The binder covers a patch of strands and loops on a biotin/lipoyl-binding protein from the Terrabacteria group, where nonpolar side chains lie beside acidic ones. It is an antibody Fv, with a heavy and a light chain. The effects on binding described here may be plausible, but they and the structures are predictions, not measurements.

Target sequence: MVEDEREKALAGSVKPAHTGEARVYAPMPGLVIGVAVEIGASVTLGQTVVVLEAMKMENDLAAPRAGTIKEIKVSKGQTVNQGDVLVVIG

Starting binder: VH: QVQLVQSGAEVKKPGSSVKVSCKASGGTYNSYTIGWVRQAPGQGLEWVGSVRVILGTTNYARKFQGRVTITADKSSNIAYMELTSLRFEDTAVYYCARSESRQIYPFIKKYYYGMEVWGQGTTVTVSS VL: QSALTQPPSASGSPGQSVTISCTGTYNDIEDFDYVSWYQQHAGKVPKLMIFEDSKRSSGVPDRFSGSKSGNTASLTVSGLQAEDEADYYCSSYRRGFRLDVFGGGTKLTVL

A model of the two together, with the target as the first chain:
Amino acid sequence: MVEDEREKALAGSVKPAHTGEARVYAPMPGLVIGVAVEIGASVTLGQTVVVLEAMKMENDLAAPRAGTIKEIKVSKGQTVNQGDVLVVIG
Amino acid sequence: QVQLVQSGAEVKKPGSSVKVSCKASGGTYNSYTIGWVRQAPGQGLEWVGSVRVILGTTNYARKFQGRVTITADKSSNIAYMELTSLRFEDTAVYYCARSESRQIYPFIKKYYYGMEVWGQGTTVTVSS
Amino acid sequence: QSALTQPPSASGSPGQSVTISCTGTYNDIEDFDYVSWYQQHAGKVPKLMIFEDSKRSSGVPDRFSGSKSGNTASLTVSGLQAEDEADYYCSSYRRGFRLDVFGGGTKLTVL
């Protein structure tokens, strides 16, 4: 229950980008289980781009809009902190 | 709605291999896991392994490590389970089953455990 | 790797409650091991009834309930009906590792 409330608070902090670049942030500390995209790939709204193990579960982090993957700042096995930029979409 | 359709029944000799397919219809590139579960005649369910389709990562039950290979082709929505060095004891119905992530917040999907959708099963018979 | 022990059989009369146990040998922290329950009628594919210890799958009547305490999970079927006669399997899912194991199954007979 407490973890669900924290997840809700973190989700409310995602800032959409309407023009230019969009960024996918780590919503909580965790371990990157995998990166589901490559630089130059096209993505659609809601498409999983990073899988993060946090709070004893896998969490899929989705693209906040369609675009092209410009930068991938993480790799499988890397630990991340809340707020770290994981992927940049252009 | 998602359906899983498996390849047809197989009759194999001891020492050979079998490869069973599992095609998801209505599926997408969304995060999901295909699990493989077998059931020998008159016996219970036994987990063989799984693949998380979008990442290609696999997990195998210790009993099957070294003999099983589970793969997924996300472009076709087909998962495969190959079992080698077949024995009489491998005679079973082999099921694929799907678990998927569910959206809990904007842009965050949590993996929910539970095999919600099951294929029809593929009977593999190992006989001489 | 964990093994899950279920009684091989259980029975009850219509309208009664029956509880099926599932006991693990795994010694991890309790909140790492989610338990699911599956119903399988003869000749049919398994159906997910309960996931995450106590959550009912879509379309499952509320007379099916799950709980977990320590290293034991329980499936309770209240208001027993003839169609509840089936085999019931628990499974344990180790969060973060995606490893499953099934119990041996319990044949539920409605008298």
């Amino acid at each position: 229950m407490v973890e669900d409330e924290r997840e809700k608070a973190l989700a409310g902090s995602v800032k959409p980008a309407h023009t230019g670049e969009a960024r996918v942030y780590a919503p909580m500390p965790g371990l990157v289980i995998g990166v589901a995209v490559e630089i130059g790939a096209s993505v659609t709204l809601g498409q999983t781009v990073v899988v993060l193990e946090a709070m004893k579960m896998e969490n899929d982090l989705a693209a906040p809009r369609a675009g092209t993957i410009k930068e991938i700042k993480v790799s499988k096995g890397q630990t991340v902190n809340q707020g770290d930029v994981l992927v940049v979409i252009g | 709605q998602v359906q899983l359709v498996q390849s047809g029944a197989e009759v194999k000799k001891p020492g050979s291999s079998v490869k069973v397919s599992c095609k998801a219809s209505g599926g997408t590139y969304n995060s999901y896991t295909i699990g493989w579960v077998r059931q020998a005649p008159g016996q219970g369910l036994e987990w063989v392994g799984s693949v998380r389709v979008i990442l290609g990562t696999t997990n195998y039950a210790r009993k099957f490590q070294g003999r099983v290979t589970i793969t997924a082709d996300k472009s076709s929505n087909i998962a495969y389970m190959e079992l080698t060095s077949l024995r009489f004891e491998d005679t079973a119905v082999y099921y694929c089953a799907r678990s998927e992530s569910r959206q809990i917040y904007p842009f965050i999907k949590k993996y929910y455990y539970g095999m919600e959708v099951w294929g029809q099963g593929t009977t593999v018979t190992v006989s001489s | 790797q964990s093994a899950l022990t279920q009684p091989p059989s259980a029975s009850g009369s219509p309208g009664q409650s029956v509880t099926i146990s599932c006991t693990g040998t795994y010694n991890d922290i309790e909140d790492f091991d989610y338990v699911s329950w599956y119903q399988q009628h003869a000749g049919k594919v398994p159906k997910l009834m309960i996931f995450e210890d106590s959550k009912r799958s879509s379309g499952v009547p509320d007379r099916f309930s799950g709980s977990k305490s320590g290293n034991t999970a329980s499936l309770t079927v209240s208001g027993l009906q003839a169609e509840d006669e089936a085999d019931y399997y628990c499974s344990s899912y180790r969060r973060g590792f995606r490893l499953d194991v099934f119990g041996g199954g319990t044949k539920l007979t409605v008298l």

Numbering runs sequentially along each chain. Each mutant is made from, and compared with, the parent sequence, meaning the best design so far.

## Mutant 1

Q: The heavy chain takes L to E at position 55 and K to Y at position 109; the light takes Y to F at position 34 and E to M at position 52. Heavy L55 covers target I33, G34, A36 and V51, heavy K109 pairs backbones with target D60, light Y34 grazes target M57, and light E52 has no lasting contact. Do these mutations render the binder less effective?

A: Yes, it is predicted to be less effective. No reliable binding arrangement emerges. Placing a charge against a nonpolar patch is one plausible cause.

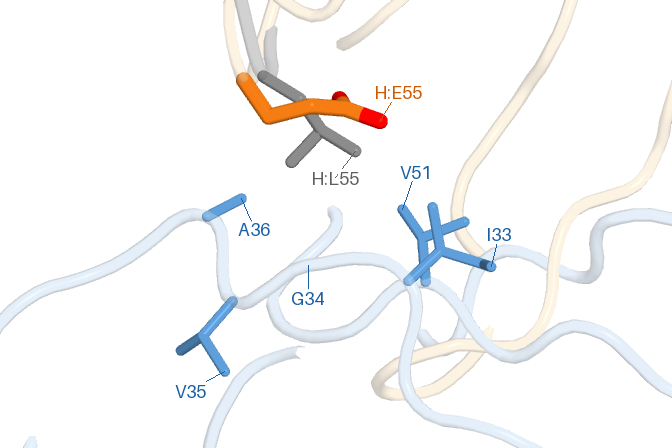
Heavy L to E at position 55, overlaid on the parent's pose near target I33 and V51, with the old side chain gray, the new orange and the target blue. These views use one predicted model apiece and draw its polar contacts as dashes; the text counts only contacts that most of the models share.

## Mutant 2

Q: Heavy T57, in CDR-H2, only brushes target K76. What happens to binding if we go with T to M at position 57?

A: Predicted binding improves greatly, and this becomes the parent sequence. Heavy M57 rests against target I33, probably because its longer, flexible side chain reaches the nonpolar patch. Light R98 also meets target I33, and light Y34 gains a hydrogen bond to the target K56 backbone.

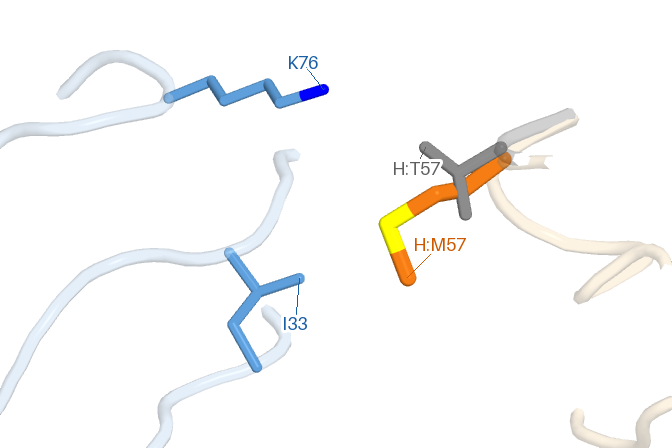
Heavy T to M at position 57, with target I33 and K76.

## Mutant 3

Q: Heavy I54 touches target A36, and heavy K110 lies against target M57. Good or bad for binding: I to V at position 54 with K to R at position 110?

A: Good, by prediction, and both are kept. Heavy V54 meets target T48, while heavy R110 retains target M57 and adds a salt bridge to E7 and a hydrogen bond to N59. Arginine's extra hydrogen-bond donors may help, though neither mutation is tested alone.

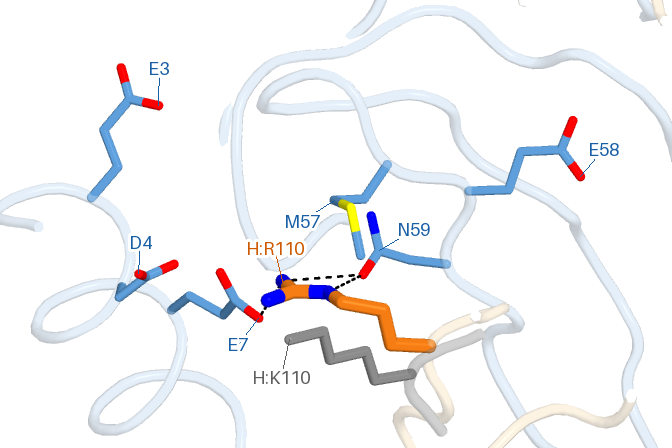
Heavy K to R at position 110, with target E7, M57 and N59.

## Mutant 4

Q: The heavy chain takes V to L at position 54 and I to Y at position 108; the light takes Y to V at position 34 and R to Q at position 95. In order, the old residues touch target T48; A11, P27 and L61; K56 and M57; and E53 and K56. Could you assess whether this makes a better or worse binder?

A: A far worse binder is predicted, with no dependable pose. Crowding by the new tyrosine or loss of light R95's salt bridge to target E53 might contribute.

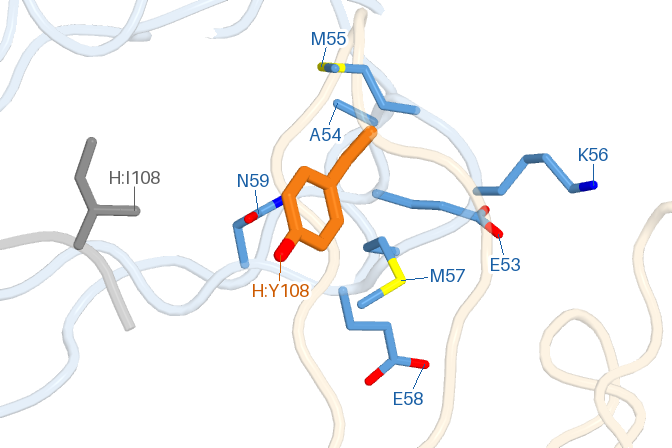
Heavy I to Y at position 108, overlaid on the parent's pose, with target E53 through N59.

## Mutant 5

Q: Heavy S101 hydrogen-bonds to target D60, and light R98 forms a salt bridge with target E58. Do heavy S to I at position 101 and light R to K at position 98 make the binder less effective?

A: Yes, less effective in the model. Heavy I101 merely skims target D60, and light K98 skims target I33 and E53. Losing both polar links to the acidic strand probably outweighs new contacts at target Q47 and T48.

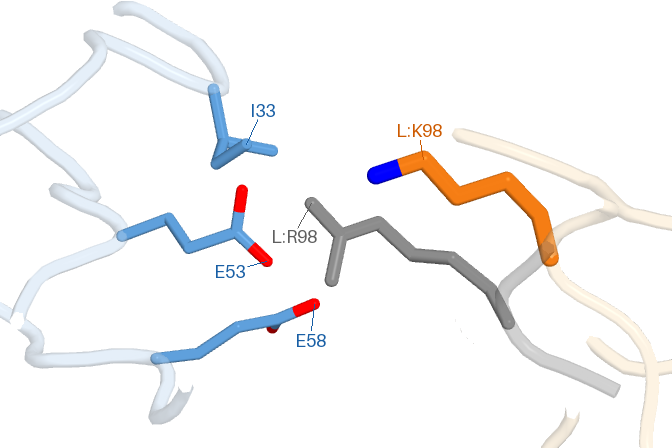
Light R to K at position 98, with target I33, E53 and E58.

## Mutant 6

Q: Heavy I108, in CDR-H3, contacts target A11, P27 and L61; light D100 has no regular partner. What happens with heavy I to V at position 108 and light D to Y at position 100?

A: Computed binding improves, and both mutations carry forward. Heavy V108 still touches target P27 and L61, while light Y100 stays unengaged. The contacts do not explain the gain.

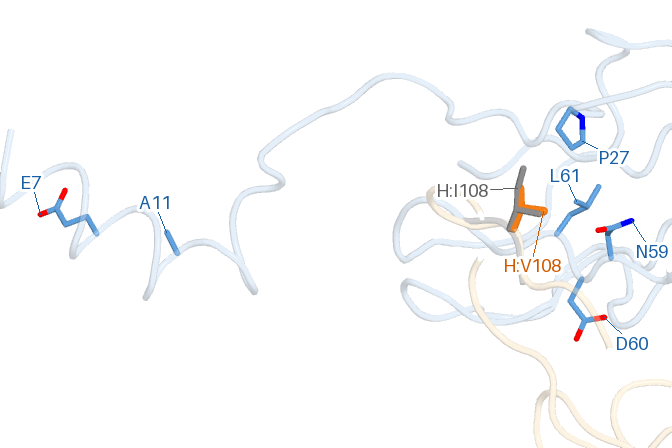
Heavy I to V at position 108, with target A11, P27 and L61.

## Mutant 7

Q: The heavy chain takes R to K at position 52, S to K at position 101 and Y to N at position 111; the light takes E to I at position 52. Heavy R52 salt-bridges target E58 and D60, heavy S101 now only grazes target D60, heavy Y111 leans on and pairs backbones with target E58, and light E52 grazes target M57. Good or bad for binding?

A: Good, as modelled, and all four enter the parent sequence. Heavy K52 keeps both bridges and reaches target V51, heavy N111 keeps the backbone bond, and heavy K101 gains a salt bridge to target D60. Added positive charge facing the acidic strand plausibly contributes.

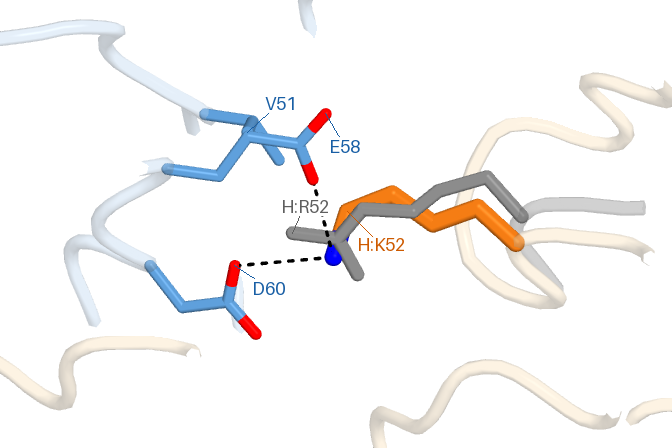
Heavy R to K at position 52, with target V51, E58 and D60.

## Mutant 8

Q: The heavy chain takes K to I at position 52, V to F at position 54, K to Y at position 101 and K to L at position 109. Heavy K52 and K101 supply salt bridges, heavy V54 touches target T48, and heavy K109 pairs backbones with target D60. Would you judge this a better or worse binder?

A: Neither; predicted binding stays comparable, and the parent sequence stands. Those salt bridges vanish but the backbone bond survives. Heavy F54 spreads over target A36, Q47 and T48, perhaps compensating.

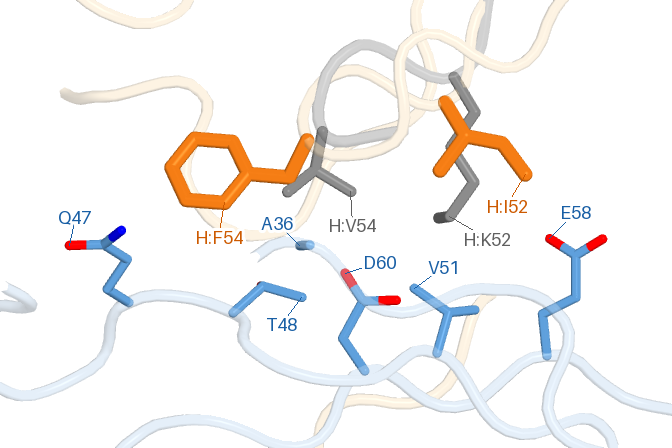
Heavy V to F at position 54 and K to I at position 52, with target A36, T48 and E58.

## Mutant 9

Q: The heavy chain takes Y to F at position 105, R to E at position 110 and Y to N at position 112; the light takes Y to W at position 93. In order, the old residues touch target P27 and M28; M57 and N59; M57; and, faintly, E58. Is the binder rendered less effective?

A: No; it is predicted to be about equally effective, and is not kept. Heavy F105 preserves the ring's contacts, heavy E110 loses the hydrogen bond to target N59, and heavy N112 leaves target M57. Those lost contacts appear dispensable.

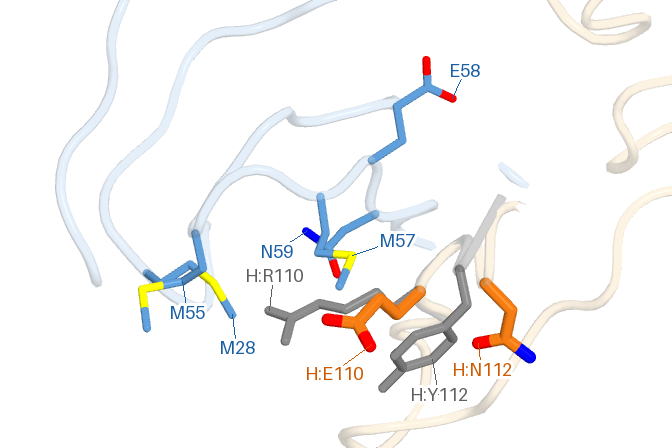
Heavy R to E at position 110 and Y to N at position 112, with target M57 and N59.

## Mutant 10

Q: The heavy chain takes Y to D at position 29, F to E at position 107 and V to A at position 108; the light takes I to Y at position 52. Heavy Y29 is unengaged, heavy F107 covers target L45, A62 and P64, heavy V108 meets target P27 and L61, and light I52 brushes target M57. What happens to binding?

A: It is predicted to get much weaker. Heavy E107 keeps only a backbone bond to target A62, and heavy A108 scarcely reaches the target, though light Y52 settles against target M57. Adding negative charge while shrinking neighboring nonpolar contacts may be responsible.

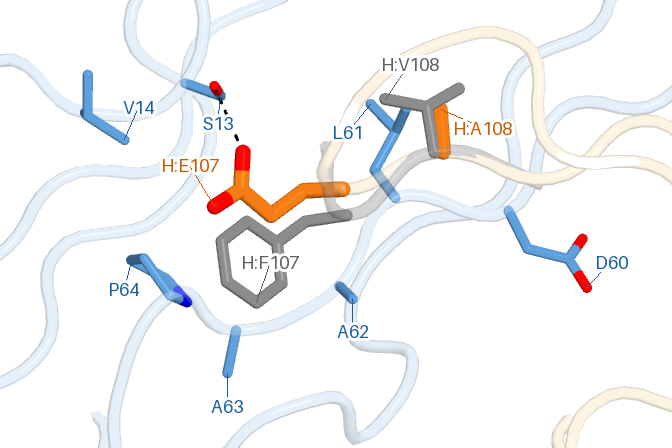
Heavy F to E at position 107 and V to A at position 108, with target L61, A62 and P64.

## Mutant 11

Q: Heavy V54 touches target T48, and heavy N111 pairs backbones with target E58. Good or bad: V to H at position 54 with N to R at position 111?

A: Very bad, by prediction, even though heavy R111 adds a salt bridge to target E58. Heavy H54 moves to target A36, and heavy L55 loses target I33. The larger side chains may disturb the fit over the nonpolar patch.

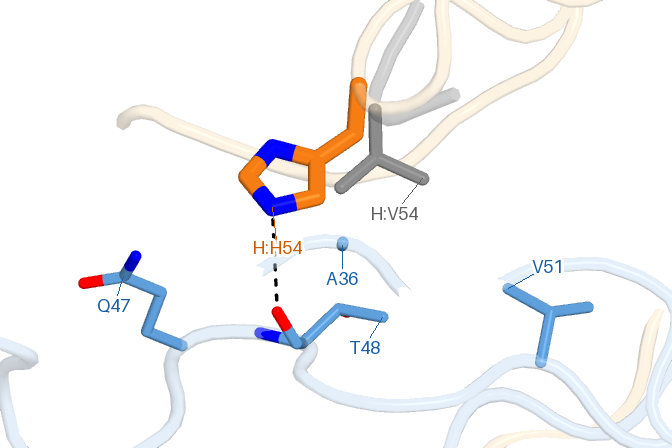
Heavy V to H at position 54, with target A36 and T48.

## Mutant 12

Q: Heavy N111 bonds to the backbone of target E58, a residue light Y93 only grazes. Could you assess whether heavy N to K at position 111 and light Y to E at position 93 make a better or worse binder?

A: A much worse binder is expected. The backbone bond persists, but the binder shifts, parting heavy L55 from target I33 and heavy Y112 from target M57. A long, positive side chain may fit poorly at heavy position 111, although no mutant isolates this.

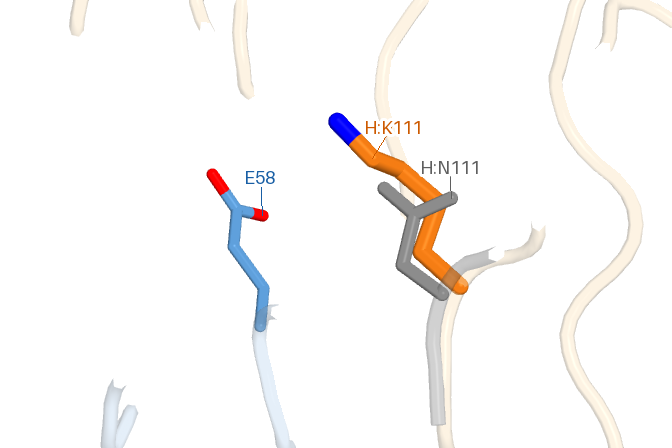
Heavy N to K at position 111 beside target E58, with the parent overlaid on the new pose.

## Mutant 13

Q: The heavy chain takes F to V at position 107 and K to E at position 109; the light takes Y to N at position 34 and Y to M at position 93. In order, the old residues contact target L45, A62 and P64; D60; K56 and M57; and, faintly, E58. Does this make the binder less effective?

A: Yes, according to the prediction. Heavy E109 puts negative charge beside target D60, heavy V107 misses target L45, and light N34 disengages. Repulsion and lost packing could both matter.

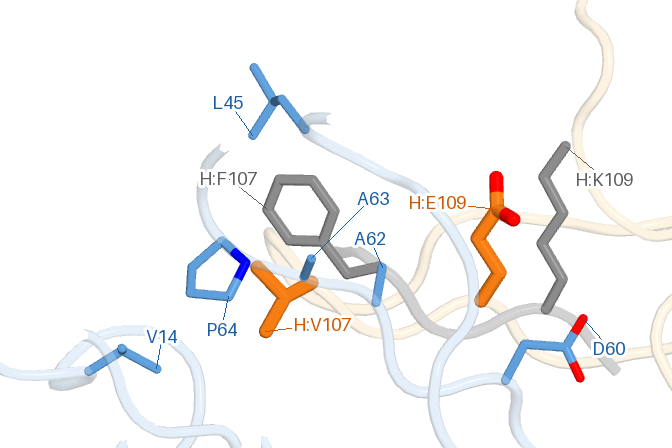
Heavy F to V at position 107 and K to E at position 109, with target L45, D60 and P64.

## Mutant 14

Q: The heavy chain takes Y to R at position 29, L to Q at position 55 and I to V at position 104; the light takes Y to H at position 34. Heavy Y29 is unengaged, heavy L55 covers the target I33 patch, heavy I104 skims target M28 and N59, and light Y34 holds target K56 and M57. What happens to binding?

A: Modelled binding gets far weaker. Heavy Q55 touches target A36 and T48 but abandons I33, G34 and V51, and light H34 loses the bond to target K56. As in mutant 1, a polar replacement for heavy L55 is a likely cause.

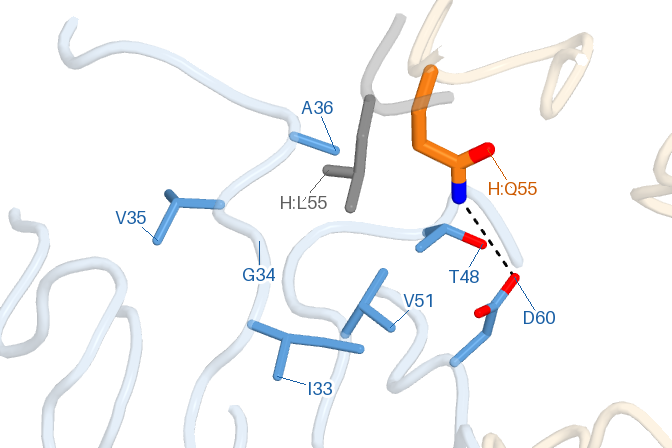
Heavy L to Q at position 55, with target I33, A36, T48 and V51.

## Mutant 15

Q: Light G96, in CDR-L3, makes no lasting target contact. Good or bad for binding: G to S at position 96?

A: Neither, by prediction, so the parent sequence stays. Serine also finds no partner, which probably explains why little changes.

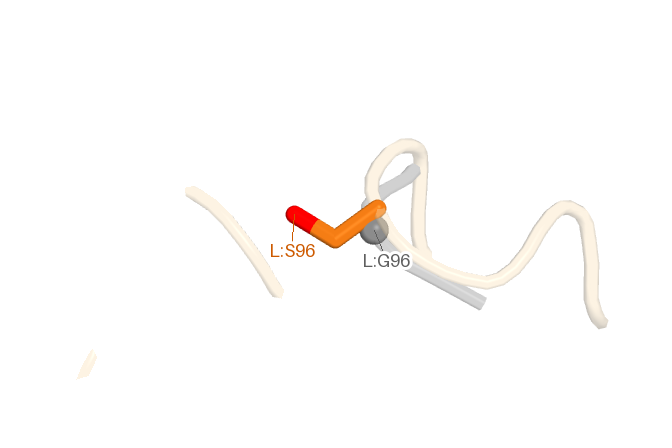
Light G to S at position 96, with no target residue near enough to draw.

## Mutant 16

Q: Heavy I104 skims target M28 and N59, and heavy Y113 hydrogen-bonds to the target E58 backbone. Would you expect a better or worse binder from I to T at position 104 and Y to K at position 113?

A: A worse binder, as computed. Heavy T104 loses touch, and heavy K113 trades the hydrogen bond for a salt bridge with target E58. A flexible charge pair may be a poor substitute for tyrosine's more rigid contact.

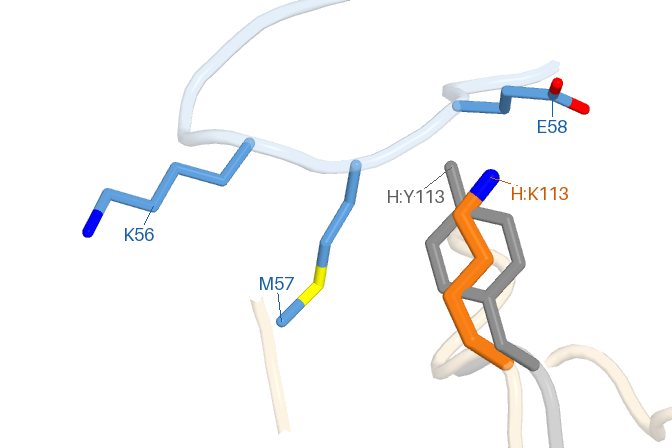
Heavy Y to K at position 113, with target K56, M57 and E58.

## Mutant 17

Q: Heavy F107 covers target L45, A62 and P64; light Y34 bonds to the target K56 backbone and touches target M57. Do heavy F to G at position 107 and light Y to F at position 34 render the binder less effective?

A: No; predicted binding is about equal, and the parent sequence remains. Heavy G107 retains the backbone bond to target A62, and light F34 lies against target K56 and M57. Either the heavy F107 ring is dispensable or light F34 offsets its loss.

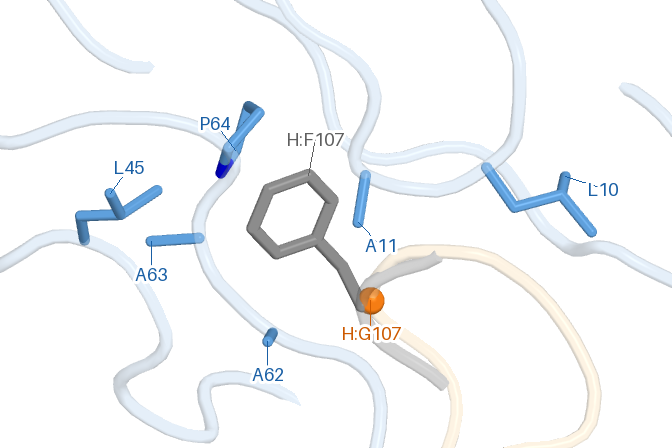
Heavy F to G at position 107, with target L45, A62 and P64.

## Mutant 18

Q: The heavy chain takes G to D at position 56, K to S at position 109 and Y to V at position 112; the light takes Y to F at position 34. Heavy G56 is unengaged, heavy K109 pairs backbones with target D60, heavy Y112 touches target M57, and light Y34 holds target K56 and M57. What happens to binding?

A: It is predicted to improve, and all four are kept. Heavy S109 preserves the backbone bond, while heavy D56 and V112 have no stable contact. Light F34 rests on target K56 and M57, which may help, but the contacts leave the cause unsettled.

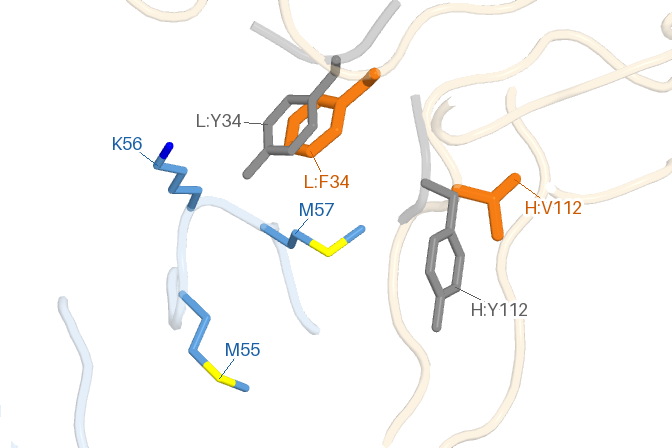
Light Y to F at position 34 and heavy Y to V at position 112, with target M55, K56 and M57.

## What this target wants

Mutant 18 is the best design overall, with far better predicted binding than the start.

Final binder: VH: QVQLVQSGAEVKKPGSSVKVSCKASGGTYNSYTIGWVRQAPGQGLEWVGSVKVVLDMTNYARKFQGRVTITADKSSNIAYMELTSLRFEDTAVYYCARSEKRQIYPFVSRNVYGMEVWGQGTTVTVSS VL: QSALTQPPSASGSPGQSVTISCTGTYNDIEDFDFVSWYQQHAGKVPKLMIFIDSKRSSGVPDRFSGSKSGNTASLTVSGLQAEDEADYYCSSYRRGFRLYVFGGGTKLTVL

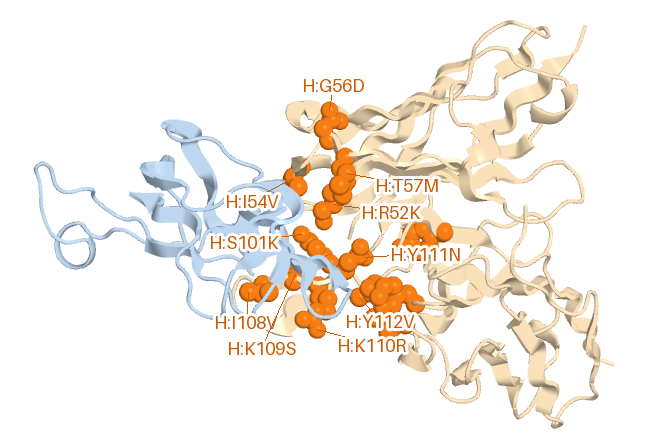
The final complex, with the target pale blue, the binder pale orange and side chains that differ from the start as orange spheres.

The predictions favor nonpolar side chains on the patch around target I33 and V51: leucine at heavy position 55 and methionine at heavy 57, the only gain traced to a single mutation. They also favor a CDR-H3 whose positions 107, 109 and 111 pair backbones with target A62, D60 and E58. Those bonds survive many substitutions, but do not alone ensure good predicted binding.

Around this core, the favored design offers heavy K52 and K101 to acidic target D60, although other packing may replace these bridges. It sets compact heavy V108 against target P27 and L61, heavy Y113 against the target E58 backbone, and aromatic light F34 against target K56 and M57.

Judging from combined mutations, the predictions disfavor polar residues at heavy 55, glutamate at heavy 107 or 109, alanine or tyrosine at heavy 108, and long positive side chains at heavy 111 or 113, even where they add a salt bridge.